# A nanobody against an MmcQ/YjbR family protein

The target was an MmcQ/YjbR family DNA-binding protein from an unclassified Phenylobacterium.

Target sequence: MTEAEFRALCLSFPDAVEGFNMGSTYFKANGKDLARLLGGGRAYFTGVPVEEVEMLVEAEPGTYWADNHYKNARCVVAQLEPLSAEVARGFLERRFRQVAKKAVLKAWEG

Starting nanobody, numbered sequentially rather than by an antibody scheme: DVQLQESGGGLVQAGGSLRLSCAASGSVYSLDVMGWWRQAPGKEREFVARIFISRVSRLADSVKGRFTISIDSAENTLALQMNRLKPEDTAVYYCFARGSSEYWGQGTQVTVSS

Co-folded model of the target and the binder:
Amino acid sequence: MTEAEFRALCLSFPDAVEGFNMGSTYFKANGKDLARLLGGGRAYFTGVPVEEVEMLVEAEPGTYWADNHYKNARCVVAQLEPLSAEVARGFLERRFRQVAKKAVLKAWEG
Amino acid sequence: DVQLQESGGGLVQAGGSLRLSCAASGSVYSLDVMGWWRQAPGKEREFVARIFISRVSRLADSVKGRFTISIDSAENTLALQMNRLKPEDTAVYYCFARGSSEYWGQGTQVTVSS
């Protein structure tokens, strides 16, 4: 997927906001990190189980890598180009459910 | 709470195929991983396959290349496609899910005749 498609997907979540910090775009929901757009066609996903991070990096080391910069074992950096919108949505929905308020989740899920 | 219901088990000849399904209901949005375990008579329950939300998956060495695990997110169903079945694959197959808690299905019998 493209950076523009990824940005649109992040902003589709309830109360999602876009901001800029230290050369990257970040997206927040309920005041917490939802995802980041790092430049060079790369995205940062958080709230990922450590086992899943390890398996992703092992299975697709050209697409995924662990991020030591943010010192967060529960995150993965991914190239967007080979990444499907369905997979990206899965990462974002899981993170959104981790950070959103209960009432927002209830309304969003129907 | 999450409820898991397996289906698709049965009797098949060696070399045949079966597709197992597991329907998940309840608070399914809390799940990180789903998978399959199996238990043959007189043996311990053993890992078969697991899949994460990112669709990254792992299979046991004994089934790698023969089995495929997948999720249908629109239907909240987990599937296990089992090809080139062997008599050694005869077992009760259990659906498994994990988030903050672990959940198990009741199991479905797979019998592979020679």

Every structure and effect described here came from computational prediction, not measurement.

## The flanks of CDR1 and CDR2

The first step, S57F+R58K+R98K, was a predicted improvement in binding over the starting design. In CDR2, Phe57 only grazed the target's Met55, as serine had, while Lys58 gave up arginine's salt bridge to Glu58 and most of its contact with Met55. In CDR3, Lys98 lost a faint contact with the target's Glu51. These contacts did not explain the gain, but all three swaps entered the template, the best design so far.

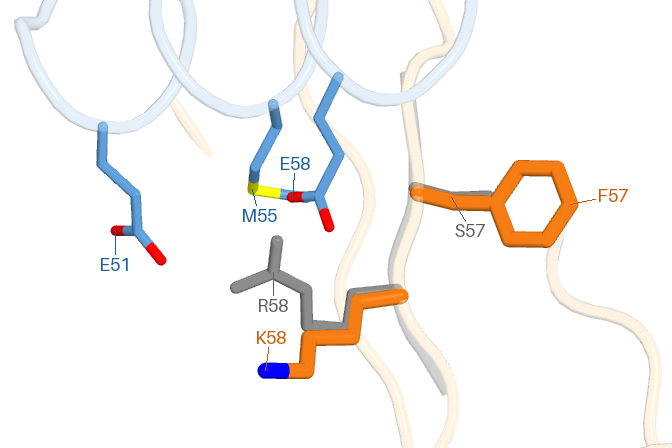
R58K and S57F near Glu51, Met55 and Glu58, with old side chains gray, new ones orange and target residues blue. The close-ups each come from a single predicted structure, whose polar contacts are dashed; the text follows the consensus of the predictions, so the two can differ.

As a result of V33N in CDR1, predicted affinity rose sharply, and the swap was kept. Neither valine nor asparagine made steady contact with the target. However, the binder's Tyr29 moved from the target's Arg97 and Glu109 onto Gly90 and Glu93, and the binder's Asp32 lost its salt bridge to Arg94. Asn33 probably acted indirectly, by reseating the loop.

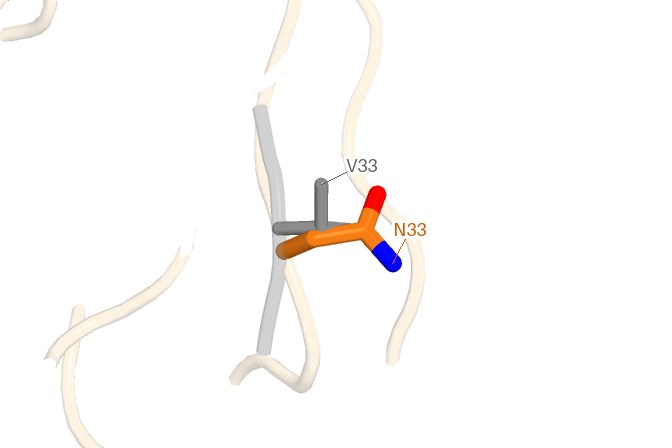
V33N, with no target residue close enough to draw.

For S30W, the predicted call was worse. Ser30 in CDR1 had only brushed the target's Arg97, whereas tryptophan lay against it. Indole rings often pair well with arginine, but here added contact brought no benefit.

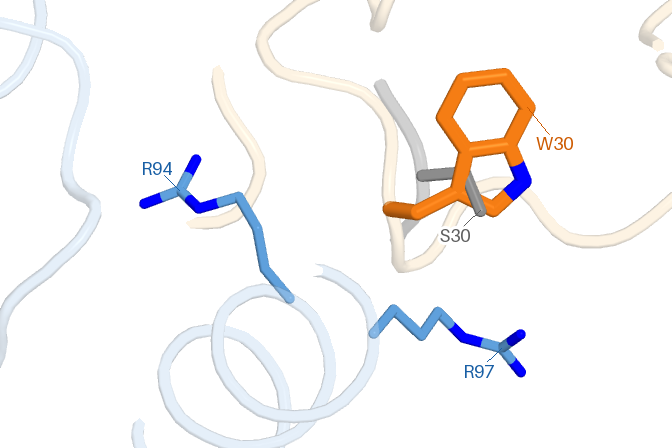
S30W beside the target's Arg94 and Arg97.

## The helix faces around Met55 and Gly90

Swapping in F52M+V56L left a much weaker predicted binder, which could not be placed reliably on the target. In CDR2, Phe52 had covered the target's Glu51, Glu52 and Met55, and Val56 had met Met55 and Leu56. Both replacements were hydrophobic, so shape may have mattered more than greasiness.

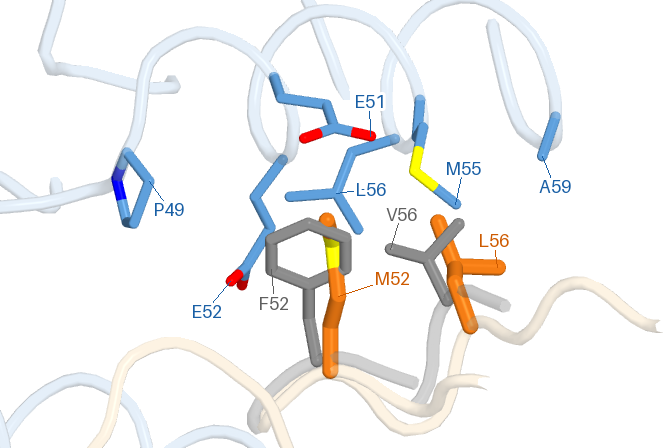
F52M+V56L near the target's Glu51, Glu52, Met55 and Leu56.

Introducing Y29S greatly decreased predicted affinity. Tyrosine had rested on the target's Gly90 and Glu93, while serine sat against Arg97, and the binder's Asp32 regained its salt bridge to Arg94. This resembled the arrangement before V33N. Glycine leaves an open patch on a helix, which a broad ring could plausibly cover and serine could not.

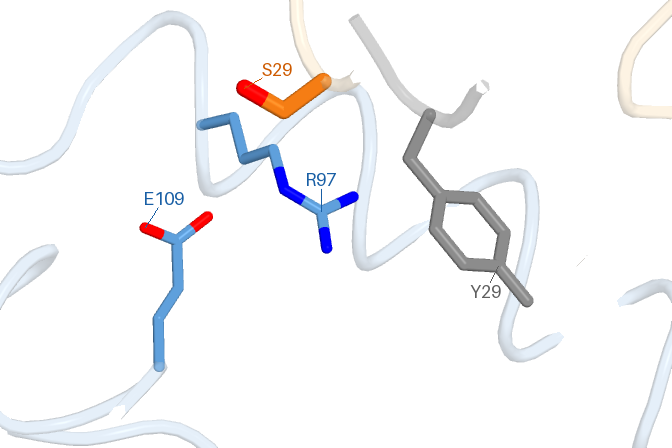
Y29S near the target's Arg97 and Glu109, with the old binder laid onto the new pose.

In the template, R50Y+V56F seemed strongly unfavorable to predicted binding, and no trustworthy pose emerged. The pair removed the salt bridge from the binder's Arg50 to the target's Glu51 and put a bulky ring where Val56 had fitted against Met55 and Leu56. Either could have been responsible.

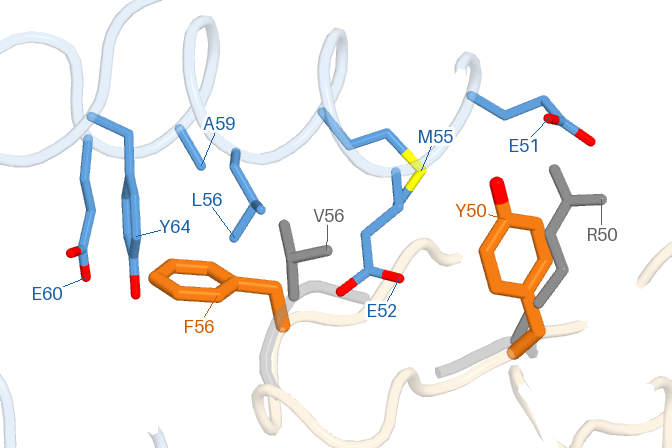
R50Y+V56F near the target's Glu51, Met55, Leu56 and Ala59.

In predicted binding, D32N+R50L+S54E was a large setback, with the pose left uncertain. The binder's Asp32 had touched the target's Pro49, and Arg50 had paired with Glu51. Ser54 had hydrogen-bonded to the target's Glu52 through both backbone and side chain, while nestling against Leu56 and Phe91. A glutamate there might have been both crowded and repelled.

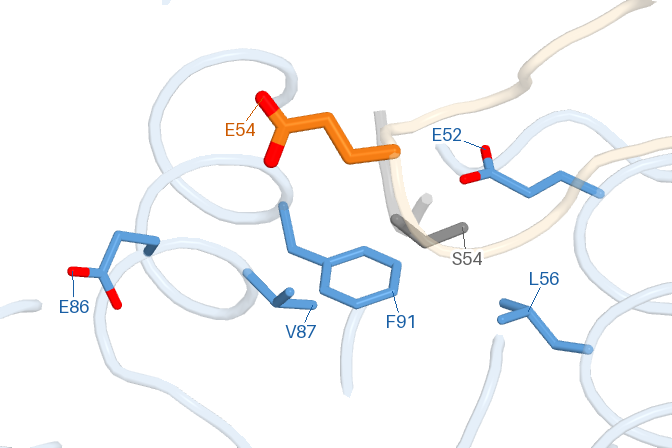
S54E near the target's Glu52, Leu56 and Phe91, with the variant laid onto the earlier pose.

With F52Y alone, predicted affinity fell steeply. Tyrosine kept phenylalanine's contacts with the target's Glu51, Glu52 and Met55, reached Pro49 and added a hydrogen bond to Glu51. These contacts did not explain the loss, though burying a hydroxyl can cost more than its hydrogen bond repays.

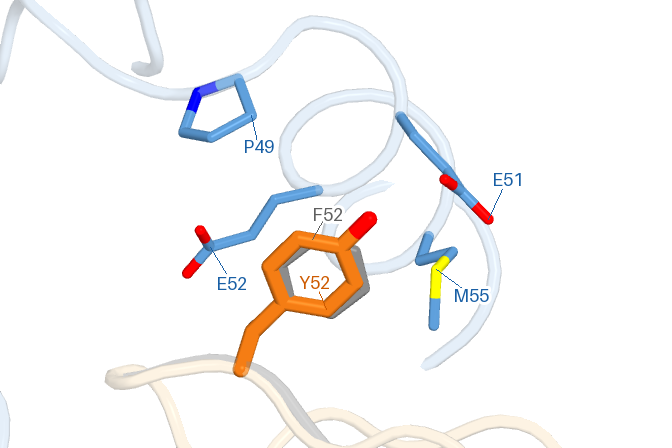
F52Y among the target's Pro49, Glu51, Glu52 and Met55.

## CDR1 and the CDR2 tip

For S27E+S30L+S54Y, the predicted call was far worse, with no dependable pose. The binder's Ser27 had only skimmed the target's Glu93 and Arg97, and Ser30 only Arg97. Ser54 had much more to lose, and tyrosine may have been too large for its niche beside the target's Glu52.

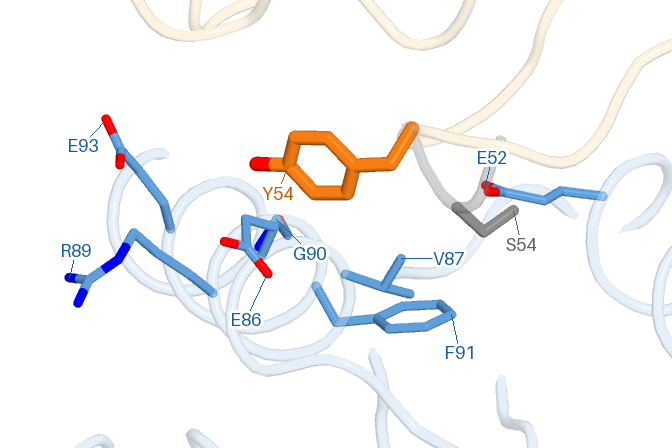
S54Y near the target's Glu52, Val87 and Phe91, with the variant laid onto the earlier pose.

Swapping in Y29F+F52L gave a much weaker predicted binder without a convincing placement. The binder lost the hydroxyl of the tyrosine lying on the target's Gly90 and Glu93, and the ring lying over Glu51, Glu52 and Met55. Both swaps looked conservative, and their effects could not be separated.

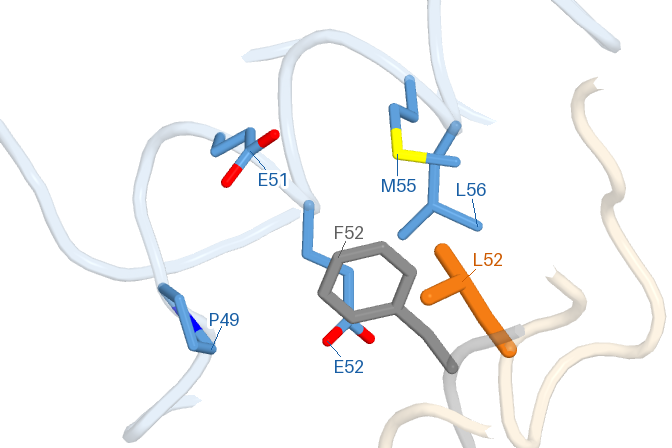
F52L near the target's Glu51, Glu52 and Met55.

Introducing S30R+I53L+F57Y sharply decreased predicted affinity and left the complex uncertain. The binder's Ser30 and Phe57 had been marginal contacts, but Ile53 had sat on the target's Gly90. Leucine branches farther from the backbone and may have fitted that shallow surface less well.

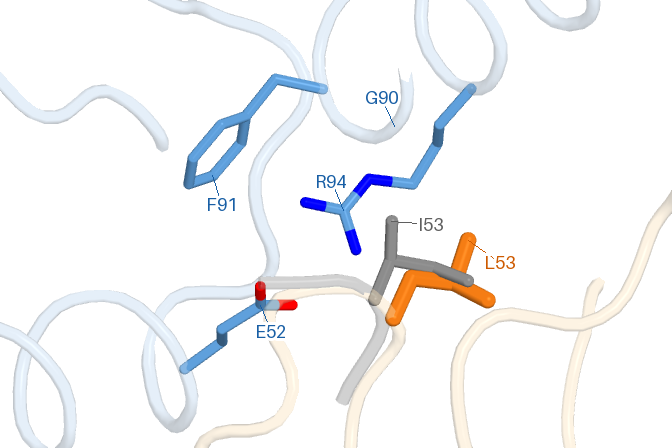
I53L near the target's Gly90, Phe91 and Arg94.

Placed in the template, S30D+F52N+S54N appeared highly unfavorable to predicted binding, and again no pose was credible. Besides adding a charge near the target's Arg97, it replaced both the binder's ring over Met55 and its serine bonded to Glu52. Asparagine probably offered too little nonpolar surface at 52, too much bulk at 54, or both.

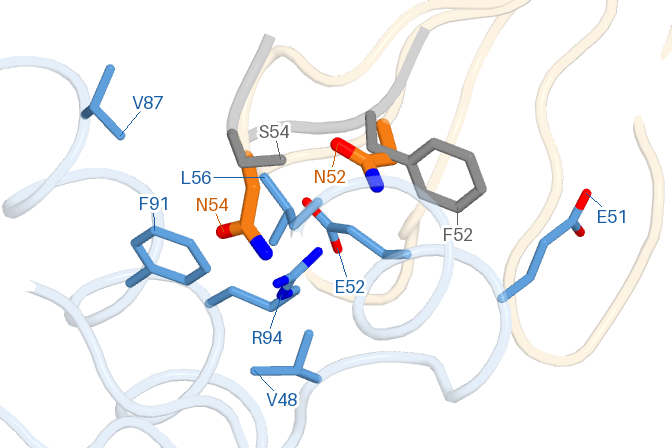
F52N and S54N near the target's Glu51, Glu52 and Phe91, with the variant laid onto the earlier pose.

In predicted binding, L31I was a long way behind the template. Leu31 had only slight contact with the target's Arg94, and isoleucine had no steady contact. Yet the binder's Tyr29 slipped from Gly90 and Glu93 back to Arg97, and Asp32 again paired with Arg94. Like position 33, position 31 apparently helped set the shape of CDR1.

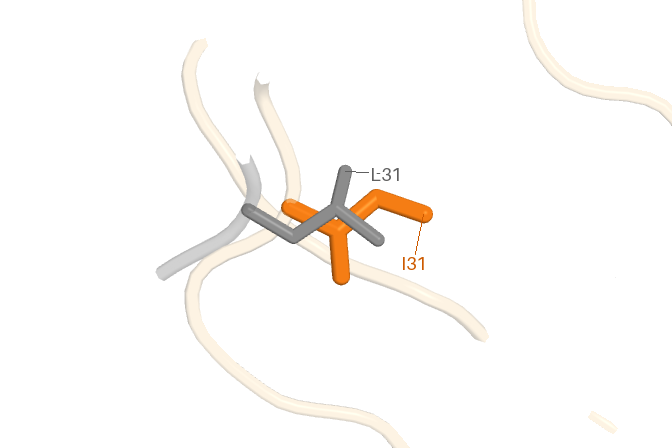
L31I, with no target residue near enough to show.

As a result of S27E+F52R+S54F, predicted affinity dropped heavily and no reliable pose remained. Arginine at 52 might have complemented the target's Glu51 and Glu52, but it replaced a well-seated ring, while phenylalanine at 54 removed serine's hydrogen-bonding hydroxyl. Any effect of the peripheral Glu27 was hidden among these changes.

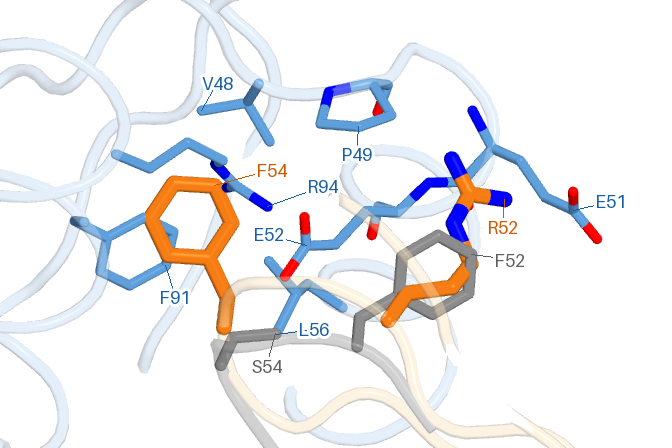
F52R and S54F near the target's Glu51, Glu52 and Phe91, with the variant laid onto the earlier pose.

For S30R alone, the predicted call was worse. Arginine lost serine's light contact with the target's Arg97 and found no steady partner. Since tryptophan had also hurt, this position may simply have preferred a small residue. The milder loss suggested that Arg30 did not account for the whole failure of S30R+I53L+F57Y.

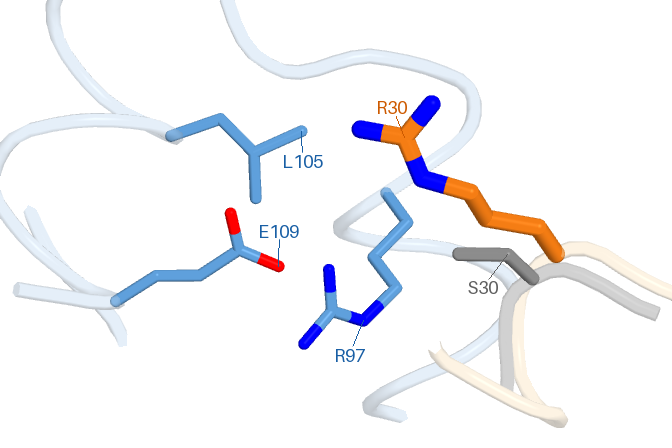
S30R near the target's Arg97, Leu105 and Glu109.

## The patch around Pro49 and Glu51

Swapping in D32Q+R50Y produced a stronger predicted binder, which became the template. Gln32 kept aspartate's contact with the target's Pro49. Tyr50 exchanged arginine's salt bridge to Glu51 for a hydrogen bond and also leaned on Met55, plausibly suiting both the polar and the nonpolar parts of this patch. The binder's Phe52 now reached Pro49, and Ile53 reached Arg94. Neither swap could be credited alone, but the result cast suspicion on Phe56 in the earlier R50Y+V56F.

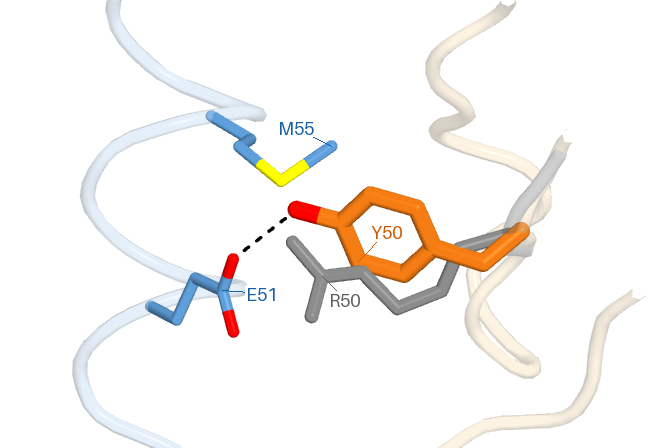
R50Y beside the target's Glu51 and Met55.

Introducing Y50R+F57S decreased predicted affinity. Arg50 restored the salt bridge to the target's Glu51 but lost tyrosine's contact with Met55, which Ser57, like phenylalanine, only grazed. This was consistent with a preference for Tyr50, although the two reversions were not separated.

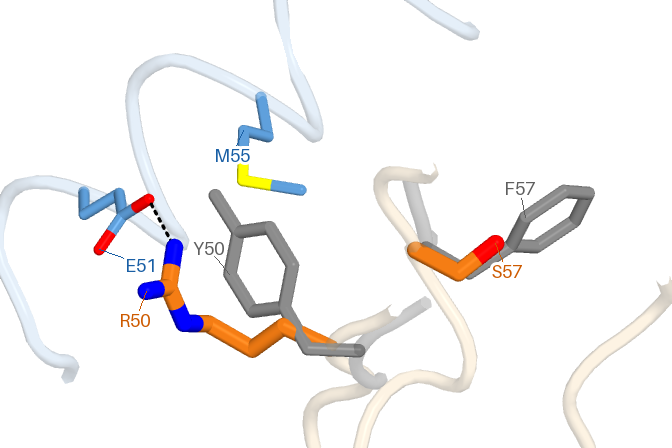
Y50R+F57S beside the target's Glu51 and Met55.

In this template, S27F+F52Y+I53L seemed very unfavorable to predicted binding, and its pose was unresolved. It enlarged the binder's peripheral Ser27 and altered both Phe52, over the target's Pro49 to Met55 patch, and Ile53, on Gly90 and Arg94. F52Y had already been costly alone, making it a likely contributor.

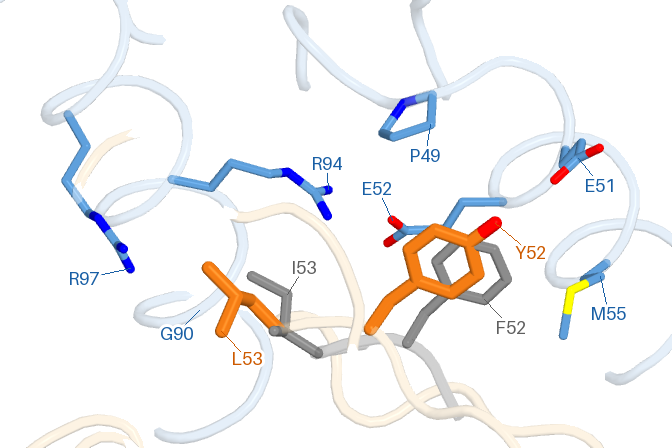
F52Y and I53L near the target's Pro49, Glu51, Met55, Gly90 and Arg94.

In predicted binding, Q32L fell short of the template. Leucine rested on the target's Pro49 just as glutamine had, so the contacts gave no explanation. A polar amide may have suited these charged surroundings better.

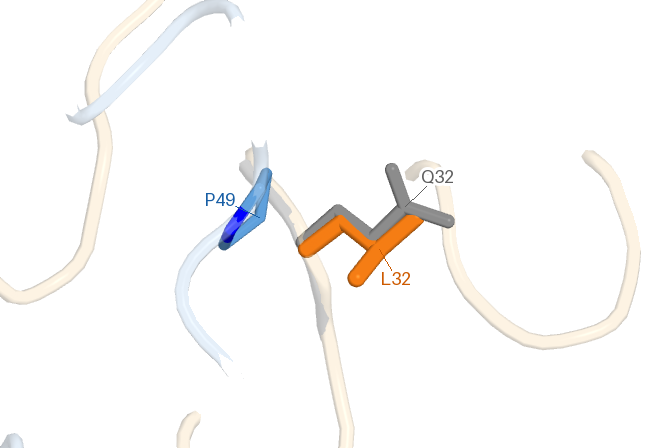
Q32L beside the target's Pro49.

## The whole interface

The best design carried D32Q+V33N+R50Y+S57F+R58K+R98K. It had a confidently modelled interface and was predicted to bind far better than the start.

Final sequence: DVQLQESGGGLVQAGGSLRLSCAASGSVYSLQNMGWWRQAPGKEREFVAYIFISRVFKLADSVKGRFTISIDSAENTLALQMNRLKPEDTAVYYCFAKGSSEYWGQGTQVTVSS

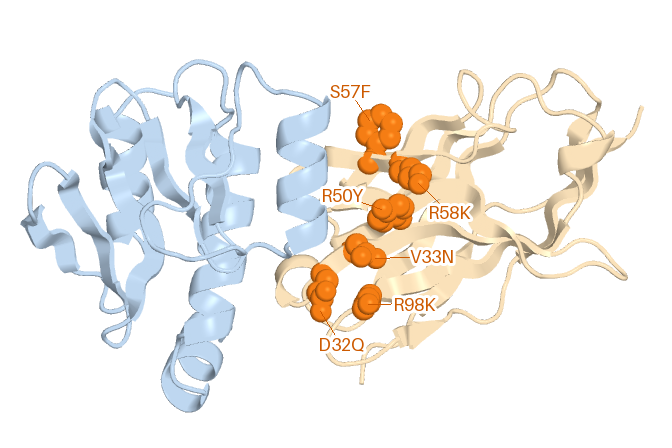
The final complex, with the target pale blue, the binder pale orange and side chains that differ from the start as orange spheres.

The predictions favored a binder whose CDR2 fitted closely against two target helices. That meant Phe52 over the target's Pro49, Glu51, Glu52 and Met55, a small hydrogen-bonding Ser54 at Glu52, and compact, branched Ile53 and Val56 on Gly90 and Leu56 respectively. They also favored Tyr50, bridging the target's Glu51 and Met55. Support for positions 50, 53, 54 and 56 came only from combined swaps. The binder's Arg55 and framework Ser73 made polar contacts with the target's Glu86 but were never varied.

In CDR1, the predictions favored Tyr29 on the target's Gly90 and Glu93, apparently positioned by Leu31 and Asn33, with glutamine rather than leucine at 32. They disfavored bulk at binder positions 30, 54 and 56, isoleucine at 31, and even an added hydroxyl on Phe52. Extra salt bridges and hydrogen bonds were no guarantee of improvement, and loop shape appeared to matter as much as direct contact.